# Side-chain swaps in a minibinder against a YgiT-type zinc finger protein

The target is a YgiT-type zinc finger protein from a Chloroflexota bacterium.

Target sequence: MNSEPTYPCPKCHAGVLRPRELTYFTRLGDELIAVPKFPAWVCDICGYVEYDERALSWLYTLLSPPMQHRPRRHPSPPSSPSRAPSKE

Starting minibinder: PNRFLERLRYLKEQGMTKEERERYYEENREEIFEMLVEMLEEEGFSDEALMRMLEEFLRRNLRKIFMRYVDVVFQN

The two are predicted to dock like this:
């Protein structure tokens, strides 16, 4: 439950992104689907939202049949935290 | 090896019609769910809350997710 370090908001530059659970909306075919309790980061000043990249990756693995993706080279499972927006 | 994808190729090789694929879903929901959970587990995350969220999403959308995979596999 203890959250990882907060990150400066890239939109307003005044607040920090804090962990939240939001409903994420996406499409599956012609249908809008909702994913409740989706992990996200929300600025505590301006409300800017970034959805958790790990959760997005797993969701799109379910939603994208495999013939369309190259093997991912993302970091190992999080045994150490990294900032939400990744840089390389 | 991905058991779910192997099963889909098998269904394609059997030449199943759309109606037969829907019947297959109805008769095999539990096995389909288990195969998709296995696919998620092979991605290697240990975050229990994230896995629980994804399994709940999967339970609610199992038919739609299955049929999308079927459509893509049969297209190829």
């Amino acid at each position: 439950m203890n959250s990882e370090p907060t990150y400066p908001c890239p939109k307003c530059h005044a607040g920090v992104l804090r962990p939240r659970e939001l409903t994420y909306f996406t499409r599956l075919g012609d249908e809008l689907i909702a994913v409740p309790k989706f992990p996200a980061w929300v600025c505590d000043i301006c409300g800017y939202v970034e959805y958790d990249e790990r959760a997005l990756s797993w969701l799109y693995t379910l939603l994208s049949p495999p013939m369309q993706h190259r093997p991912r080279r993302h970091p190992s499972p999080p045994s150490s935290p990294s900032r939400a927006p990744s840089k390389e | 090896p991905n058991r779910f994808l192997e099963r889909l190729r098998y269904l394609k090789e059997q030449g199943m019609t759309k109606e037969e694929r829907e019947r297959y879903y109805e008769e095999n929901r539990e096995e389909i769910f288990e195969m998709l959970v296995e696919m998620l587990e092979e991605e290697g995350f240990s975050d229990e809350a994230l896995m629980r969220m994804l399994e709940e999403f999967l339970r609610r959308n199992l038919r739609k997710i299955f049929m999308r995979y079927v459509d893509v596999v049969f297209q190829n």

All structures and binding effects described here are computed predictions, not measurements.

## The binder's helices and the target around Leu62

The first step swaps Met51 to Lys and Ile65 to Lys in the binder's third helix. The starting design, for now the running best, has no reliable pose, so neither old residue has assignable contacts. The variant is predicted to bind less tightly. It too lacks a dependable pose, and any penalty for replacing hydrophobic side chains with charges is conjecture.

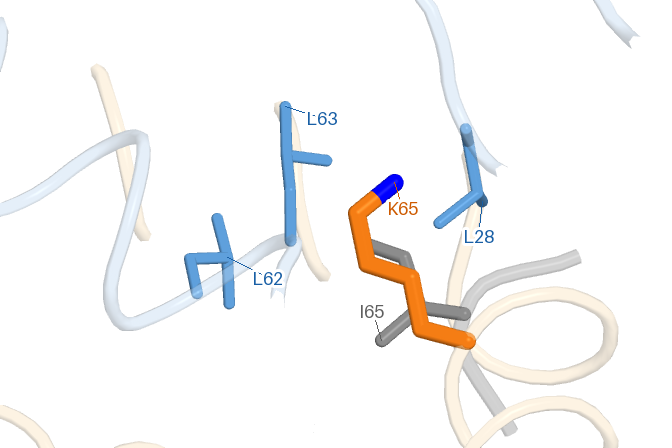
Binder Ile65 to Lys, with the old side chain gray, the new one orange, and target Leu28, Leu62 and Leu63 blue. Each close-up shows one of several predicted models, with close polar atoms joined by dashes; the text follows the consensus of the predictions, so the two can differ.

The next step swaps binder Leu5 to Ile and Tyr69 to Leu, in the first and third helices, again with no known contacts. The pair weakens predicted affinity and is dropped. The pose remains uncertain, leaving no structural explanation.

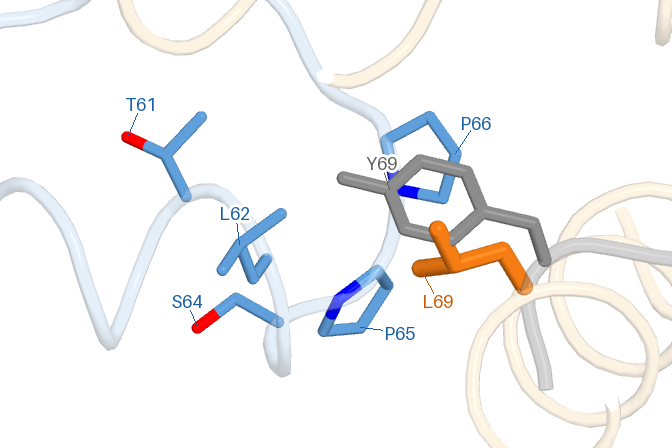
Binder Tyr69 to Leu, with target Leu62, Pro65 and Pro66.

Binder Leu40 to Gly, in the second helix, is then paired with Arg60 to Ile, in the third; neither old residue has an established partner. Modelled binding resembles that of the running best, which stays. With neither design reliably placed, this says little about what these positions need in a formed interface.

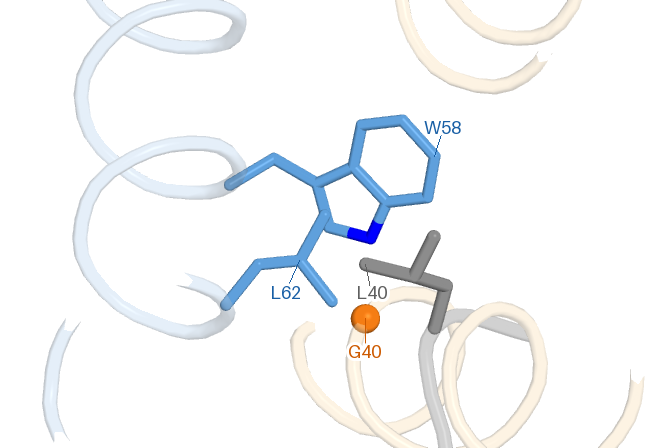
Binder Leu40 to Gly, with target Trp58 and Leu62.

Leu5 to Trp and Arg9 to Tyr put aromatic rings on the binder's first helix, where contacts are likewise undefined. The prediction is of a probably neutral change. No definite binding mode emerges, and the pair is not kept.

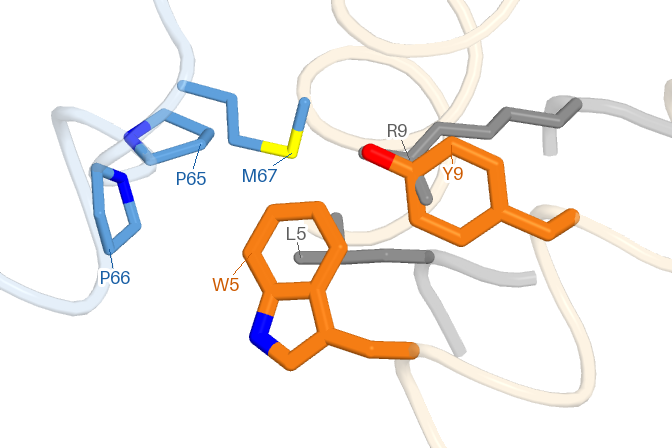
Binder Leu5 to Trp and Arg9 to Tyr, with target Pro65, Pro66 and Met67.

Three binder leucines without assigned contacts change together: Leu5 to Arg, Leu54 to Gln and Leu58 to Pro. The variant is computed to bind worse and is discarded. Its placement is unresolved. Proline may disrupt the third helix, and every swap removes a hydrophobic side chain, but these effects cannot be separated.

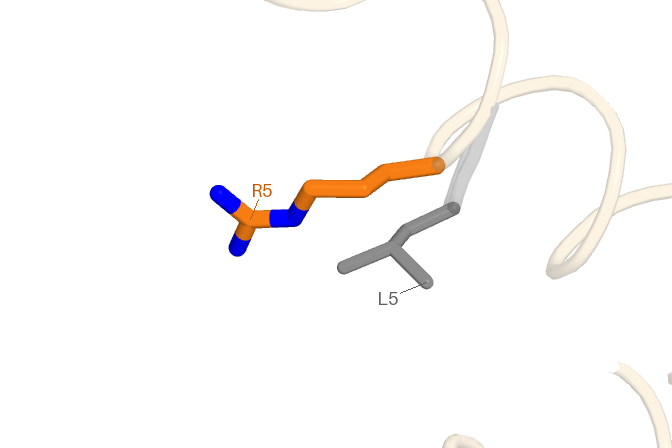
Binder Leu5 to Arg, with the old binder overlaid on the new pose and no target residue close enough to draw.

The following step combines binder Glu6 to Asp, Arg9 to Tyr and Tyr69 to Trp, none of the old residues having a defined partner. The combination is predicted to be strongly beneficial and becomes the running best. A credible pose appears, in which binder Trp69 hydrogen-bonds to the backbone of target Leu62 and lies against target Leu62, Pro65 and Pro66. Binder Asp6 and Tyr9 make no persistent contact. The indole is a plausible source of the gain, since it offers an NH donor and a broad face suited to proline rings, but no variant isolates it.

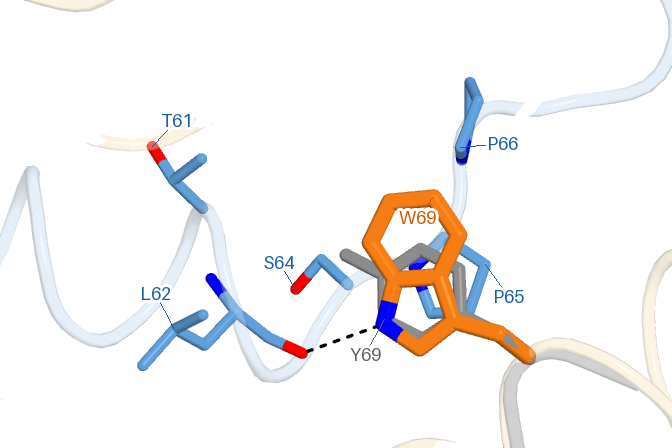
Binder Tyr69 to Trp, with target Leu62, Pro65 and Pro66 and the old binder overlaid on the new pose.

## The second helix and the loop beside target Trp58

Binder Leu36, which rests against target Leu62, is swapped to Phe. The modelled complex binds less tightly than the running best, so the leucine stays. Phe36 still meets target Leu62, but binder Met39 loses that same partner and binder Leu40 loses target Thr61. The larger ring probably keeps its own contact at the expense of its neighbours along the helix.

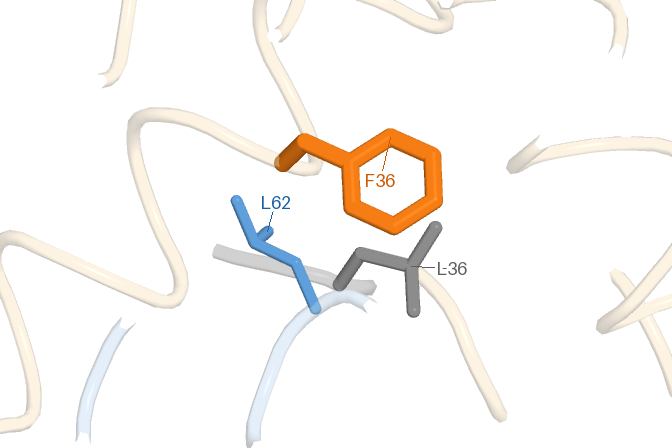
Binder Leu36 to Phe, with target Leu62.

Next come binder Tyr9 to Asp, Tyr10 to Phe and Leu40 to Lys. The tyrosines have no lasting contact with the target, whereas Leu40 sits against target Trp58, Thr61 and Leu62. The swaps greatly weaken predicted affinity and are rejected. The variant can no longer be placed reliably. A charge on this largely nonpolar patch is a likely cause, although the first-helix swaps may contribute.

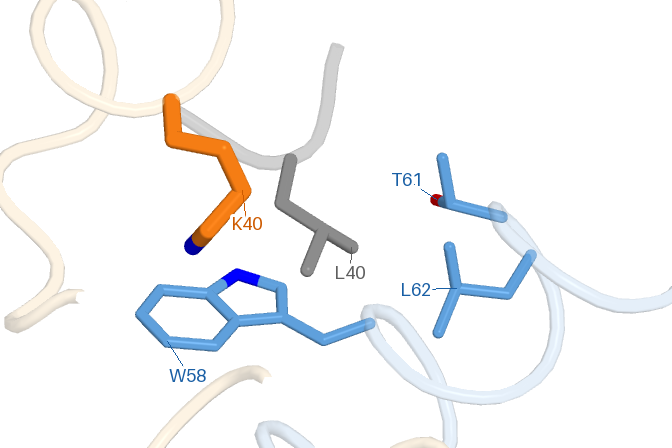
Binder Leu40 to Lys, with target Trp58, Thr61 and Leu62 and the variant overlaid on the earlier pose.

In the loop between the binder's second and third helices, Phe45 only grazes target Trp58. With Phe45 to Leu, predicted binding surpasses that of the running best, and the swap is carried forward. Leu45 settles against target Trp58, although binder Leu50 loses target Arg54 and binder Met51 loses target Trp58. The smaller, nonplanar side chain seems to fit the indole well enough to outweigh those losses.

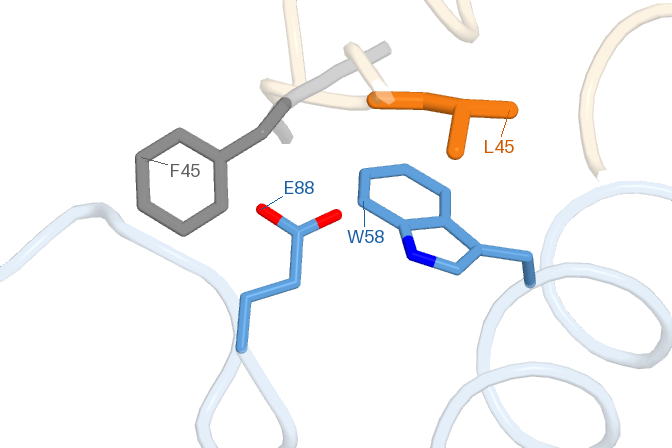
Binder Phe45 to Leu, with target Trp58 and Glu88 and the old binder overlaid on the new pose.

Binder Leu5 to Phe is then combined with Leu45 to Val. Leu5 brushes target Pro66 and Arg70, while Leu45 leans on target Trp58. By the prediction, this is probably a much worse binder, and it is set aside. Phe5 reaches target Met67 and Val45 still touches target Trp58, but binder Leu40 and Leu54 part from target Thr61 and Leu59, respectively. The cost appears to spread beyond the swapped positions.

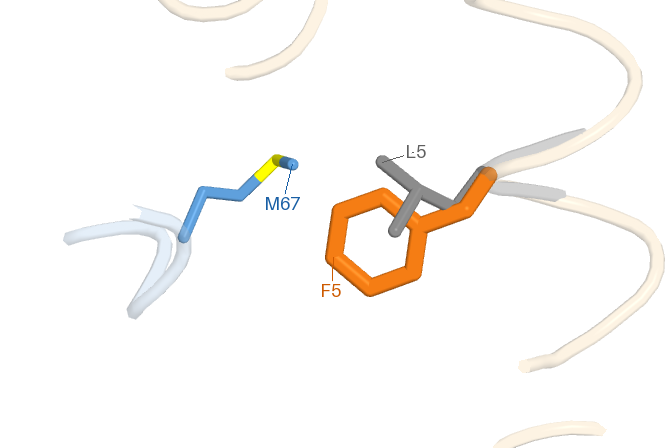
Binder Leu5 to Phe, with target Met67 and the old binder overlaid on the new pose.

Binder Leu45 to Val is now made alone, again replacing a partner of target Trp58. The modelled interface binds far worse, and Leu45 is retained. Val45 holds no consistent contact here, and the same contacts with target Thr61 and Leu59 disappear. This swap therefore suffices for a large predicted loss without any change at binder position 5. Valine is shorter than leucine and branches next to the backbone, so it probably cannot engage the tryptophan while leaving the flanking helices well seated.

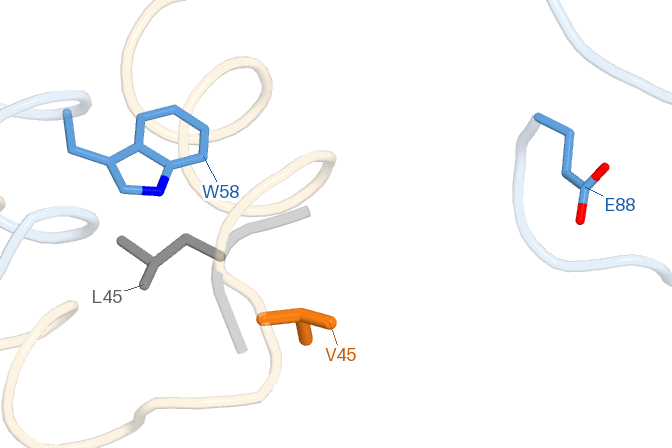
Binder Leu45 to Val, with target Trp58 and Glu88.

## The third helix and the target strand around Leu28 and Glu31

Binder Lys64 lies against target Glu31 and forms a salt bridge with it. Lys64 to Asp is expected to be detrimental to binding, and the running best stands. Asp64 touches target Leu28 but brings its carboxylate close to that of target Glu31. Exchanging an attraction for a repulsion is the most direct reading of the loss.

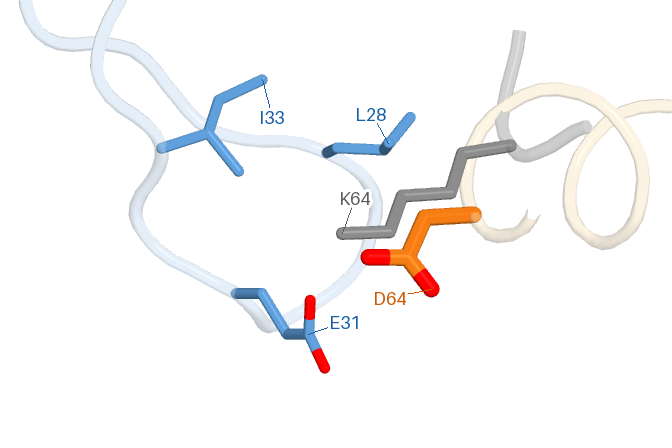
Binder Lys64 to Asp, with target Leu28, Glu31 and Ile33.

Binder Leu45 to Lys and Ile65 to Leu replace residues that contact target Trp58 and Leu63, respectively. The variant is predicted to bind less tightly and is not adopted. Lys45 still lies along target Trp58, while Leu65 meets target Leu28 in place of Leu63. Binder Leu50 and Met51 regain target Arg54 and Trp58, but binder Arg68 loses target Pro65. Lysine's methylene chain may partly stand in for leucine, and the altered branching at position 65 may disturb nearby packing; either swap could carry the cost.

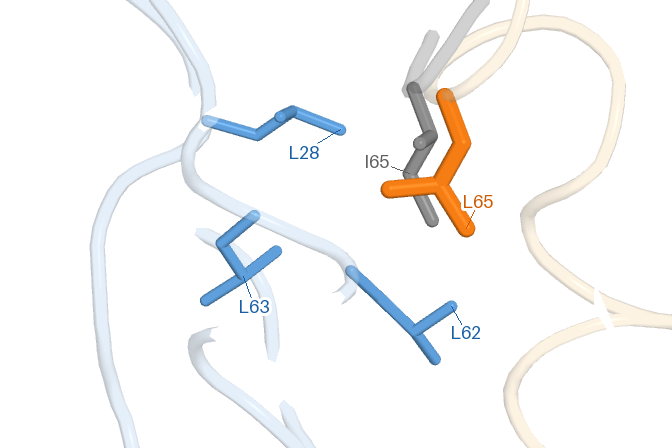
Binder Ile65 to Leu, with target Leu28, Leu62 and Leu63.

## The faces of the second helix and the rim near target Pro65

In the running best, binder Leu40 touches target Thr61 and Leu62. Leu40 to Ala sharply weakens computed affinity and is dropped. The pose moves, leaving Ala40 against target Trp58, while binder Leu50 loses target Trp58 and binder Leu54 loses target Leu59. The leucine's bulk apparently helps set how the binder sits on the target helix. Glycine at this position may have seemed harmless earlier because that design had no settled interface to lose.

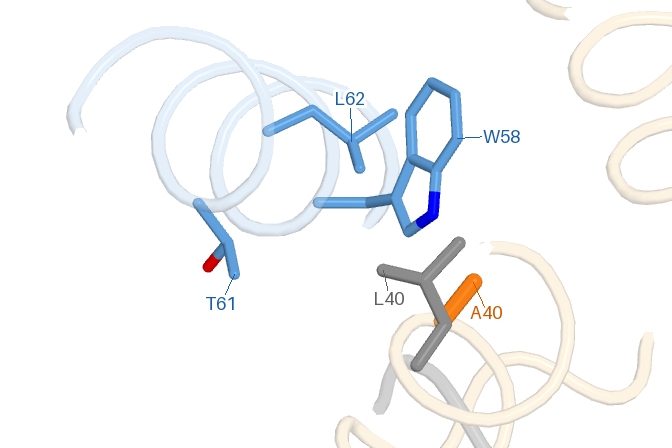
Binder Leu40 to Ala, with target Trp58, Thr61 and Leu62.

Binder Glu42, which has no regular partner on the target, is swapped to Gln. Predicted binding resembles that of the running best, and the glutamate stays. Gln42 finds no partner either, suggesting that this charge matters little to the interface.

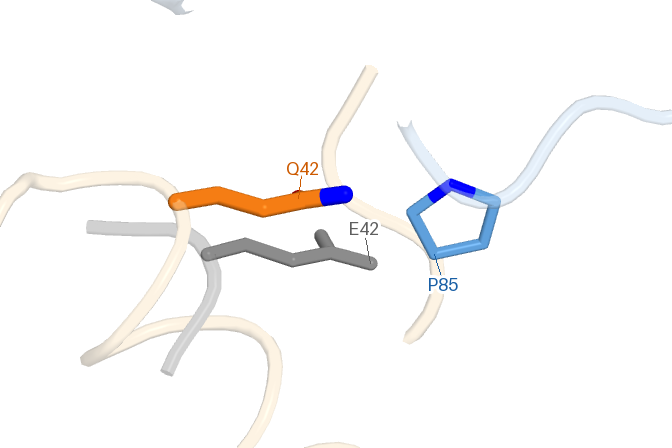
Binder Glu42 to Gln, with target Pro85.

Binder Glu43 to Gln is made together with Arg68 to His. Glu43 lies against target Trp58, and Arg68 against target Leu28 and Pro65. The modelled interface binds better, and both swaps enter the running best. Gln43 and His68 keep the same partners, so the contacts alone do not explain the gain. Largely uncharged side chains may be cheaper to desolvate against these nonpolar residues, but neither swap is tested separately.

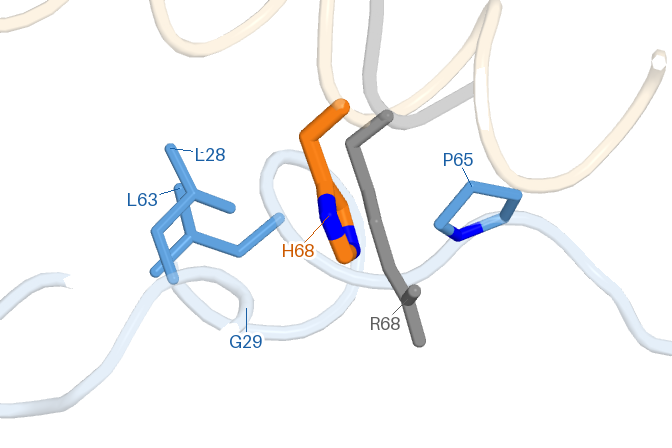
Binder Arg68 to His, with target Leu28, Gly29, Leu63 and Pro65.

Binder Glu41 to Arg reverses the charge of a second-helix residue with no sustained target contact. The swap is predicted to be about neutral for binding and is not kept. Arg41 also stays clear of the target, which probably explains the indifference.

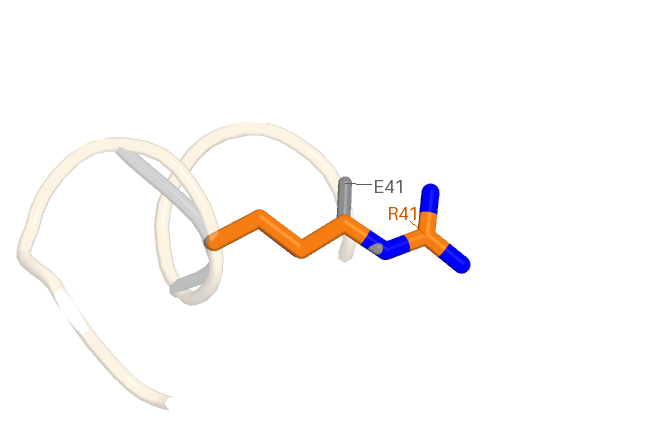
Binder Glu41 to Arg, with the old binder overlaid on the new pose and no target residue close enough to draw.

## The interface as a whole

The overall best design carries Glu6 to Asp, Arg9 to Tyr, Glu43 to Gln, Phe45 to Leu, Arg68 to His and Tyr69 to Trp. It is predicted to bind far better than the start, through a confidently modelled interface.

Final sequence: PNRFLDRLYYLKEQGMTKEERERYYEENREEIFEMLVEMLEEQGLSDEALMRMLEEFLRRNLRKIFMHWVDVVFQN

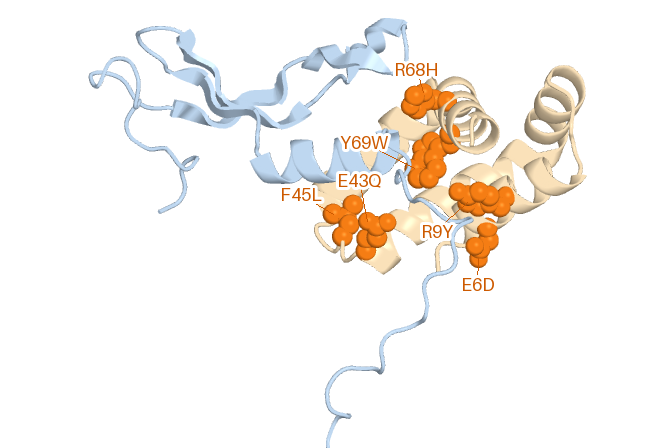
The final complex, with the target pale blue, the binder pale orange and side chains that differ from the start as orange spheres.

The predictions favor a mostly hydrophobic surface fitted around the target helix that bears Trp58, Leu59, Leu62 and Leu63. Leucine is preferred at binder positions 36, 40 and 45, where size and shape appear to matter: phenylalanine does worse at 36 and 45, and alanine at 40 or valine at 45 does far worse. Binder Met39, Leu50, Leu54, Phe57, Leu58 and Ile65 complete this surface, with Phe57 also reaching target Ile33 and Val35 and binder Met53 meeting target Phe38. Their roles rest on modelled contacts, since none is swapped alone.

At target Pro65 and Pro66, the favored design places binder Trp69, hydrogen-bonded to the backbone of target Leu62 and flanked by binder Leu5 and Val72. The predictions also favor Gln43 and His68 as a pair on the binder, and a positive side chain at binder position 64, opposite target Glu31. They argue against an acid at 64 and, less certainly, against lysine at binder position 40 or proline within the third helix. Changing the charge at binder positions 41 and 42, outside the contact surface, is expected to achieve little.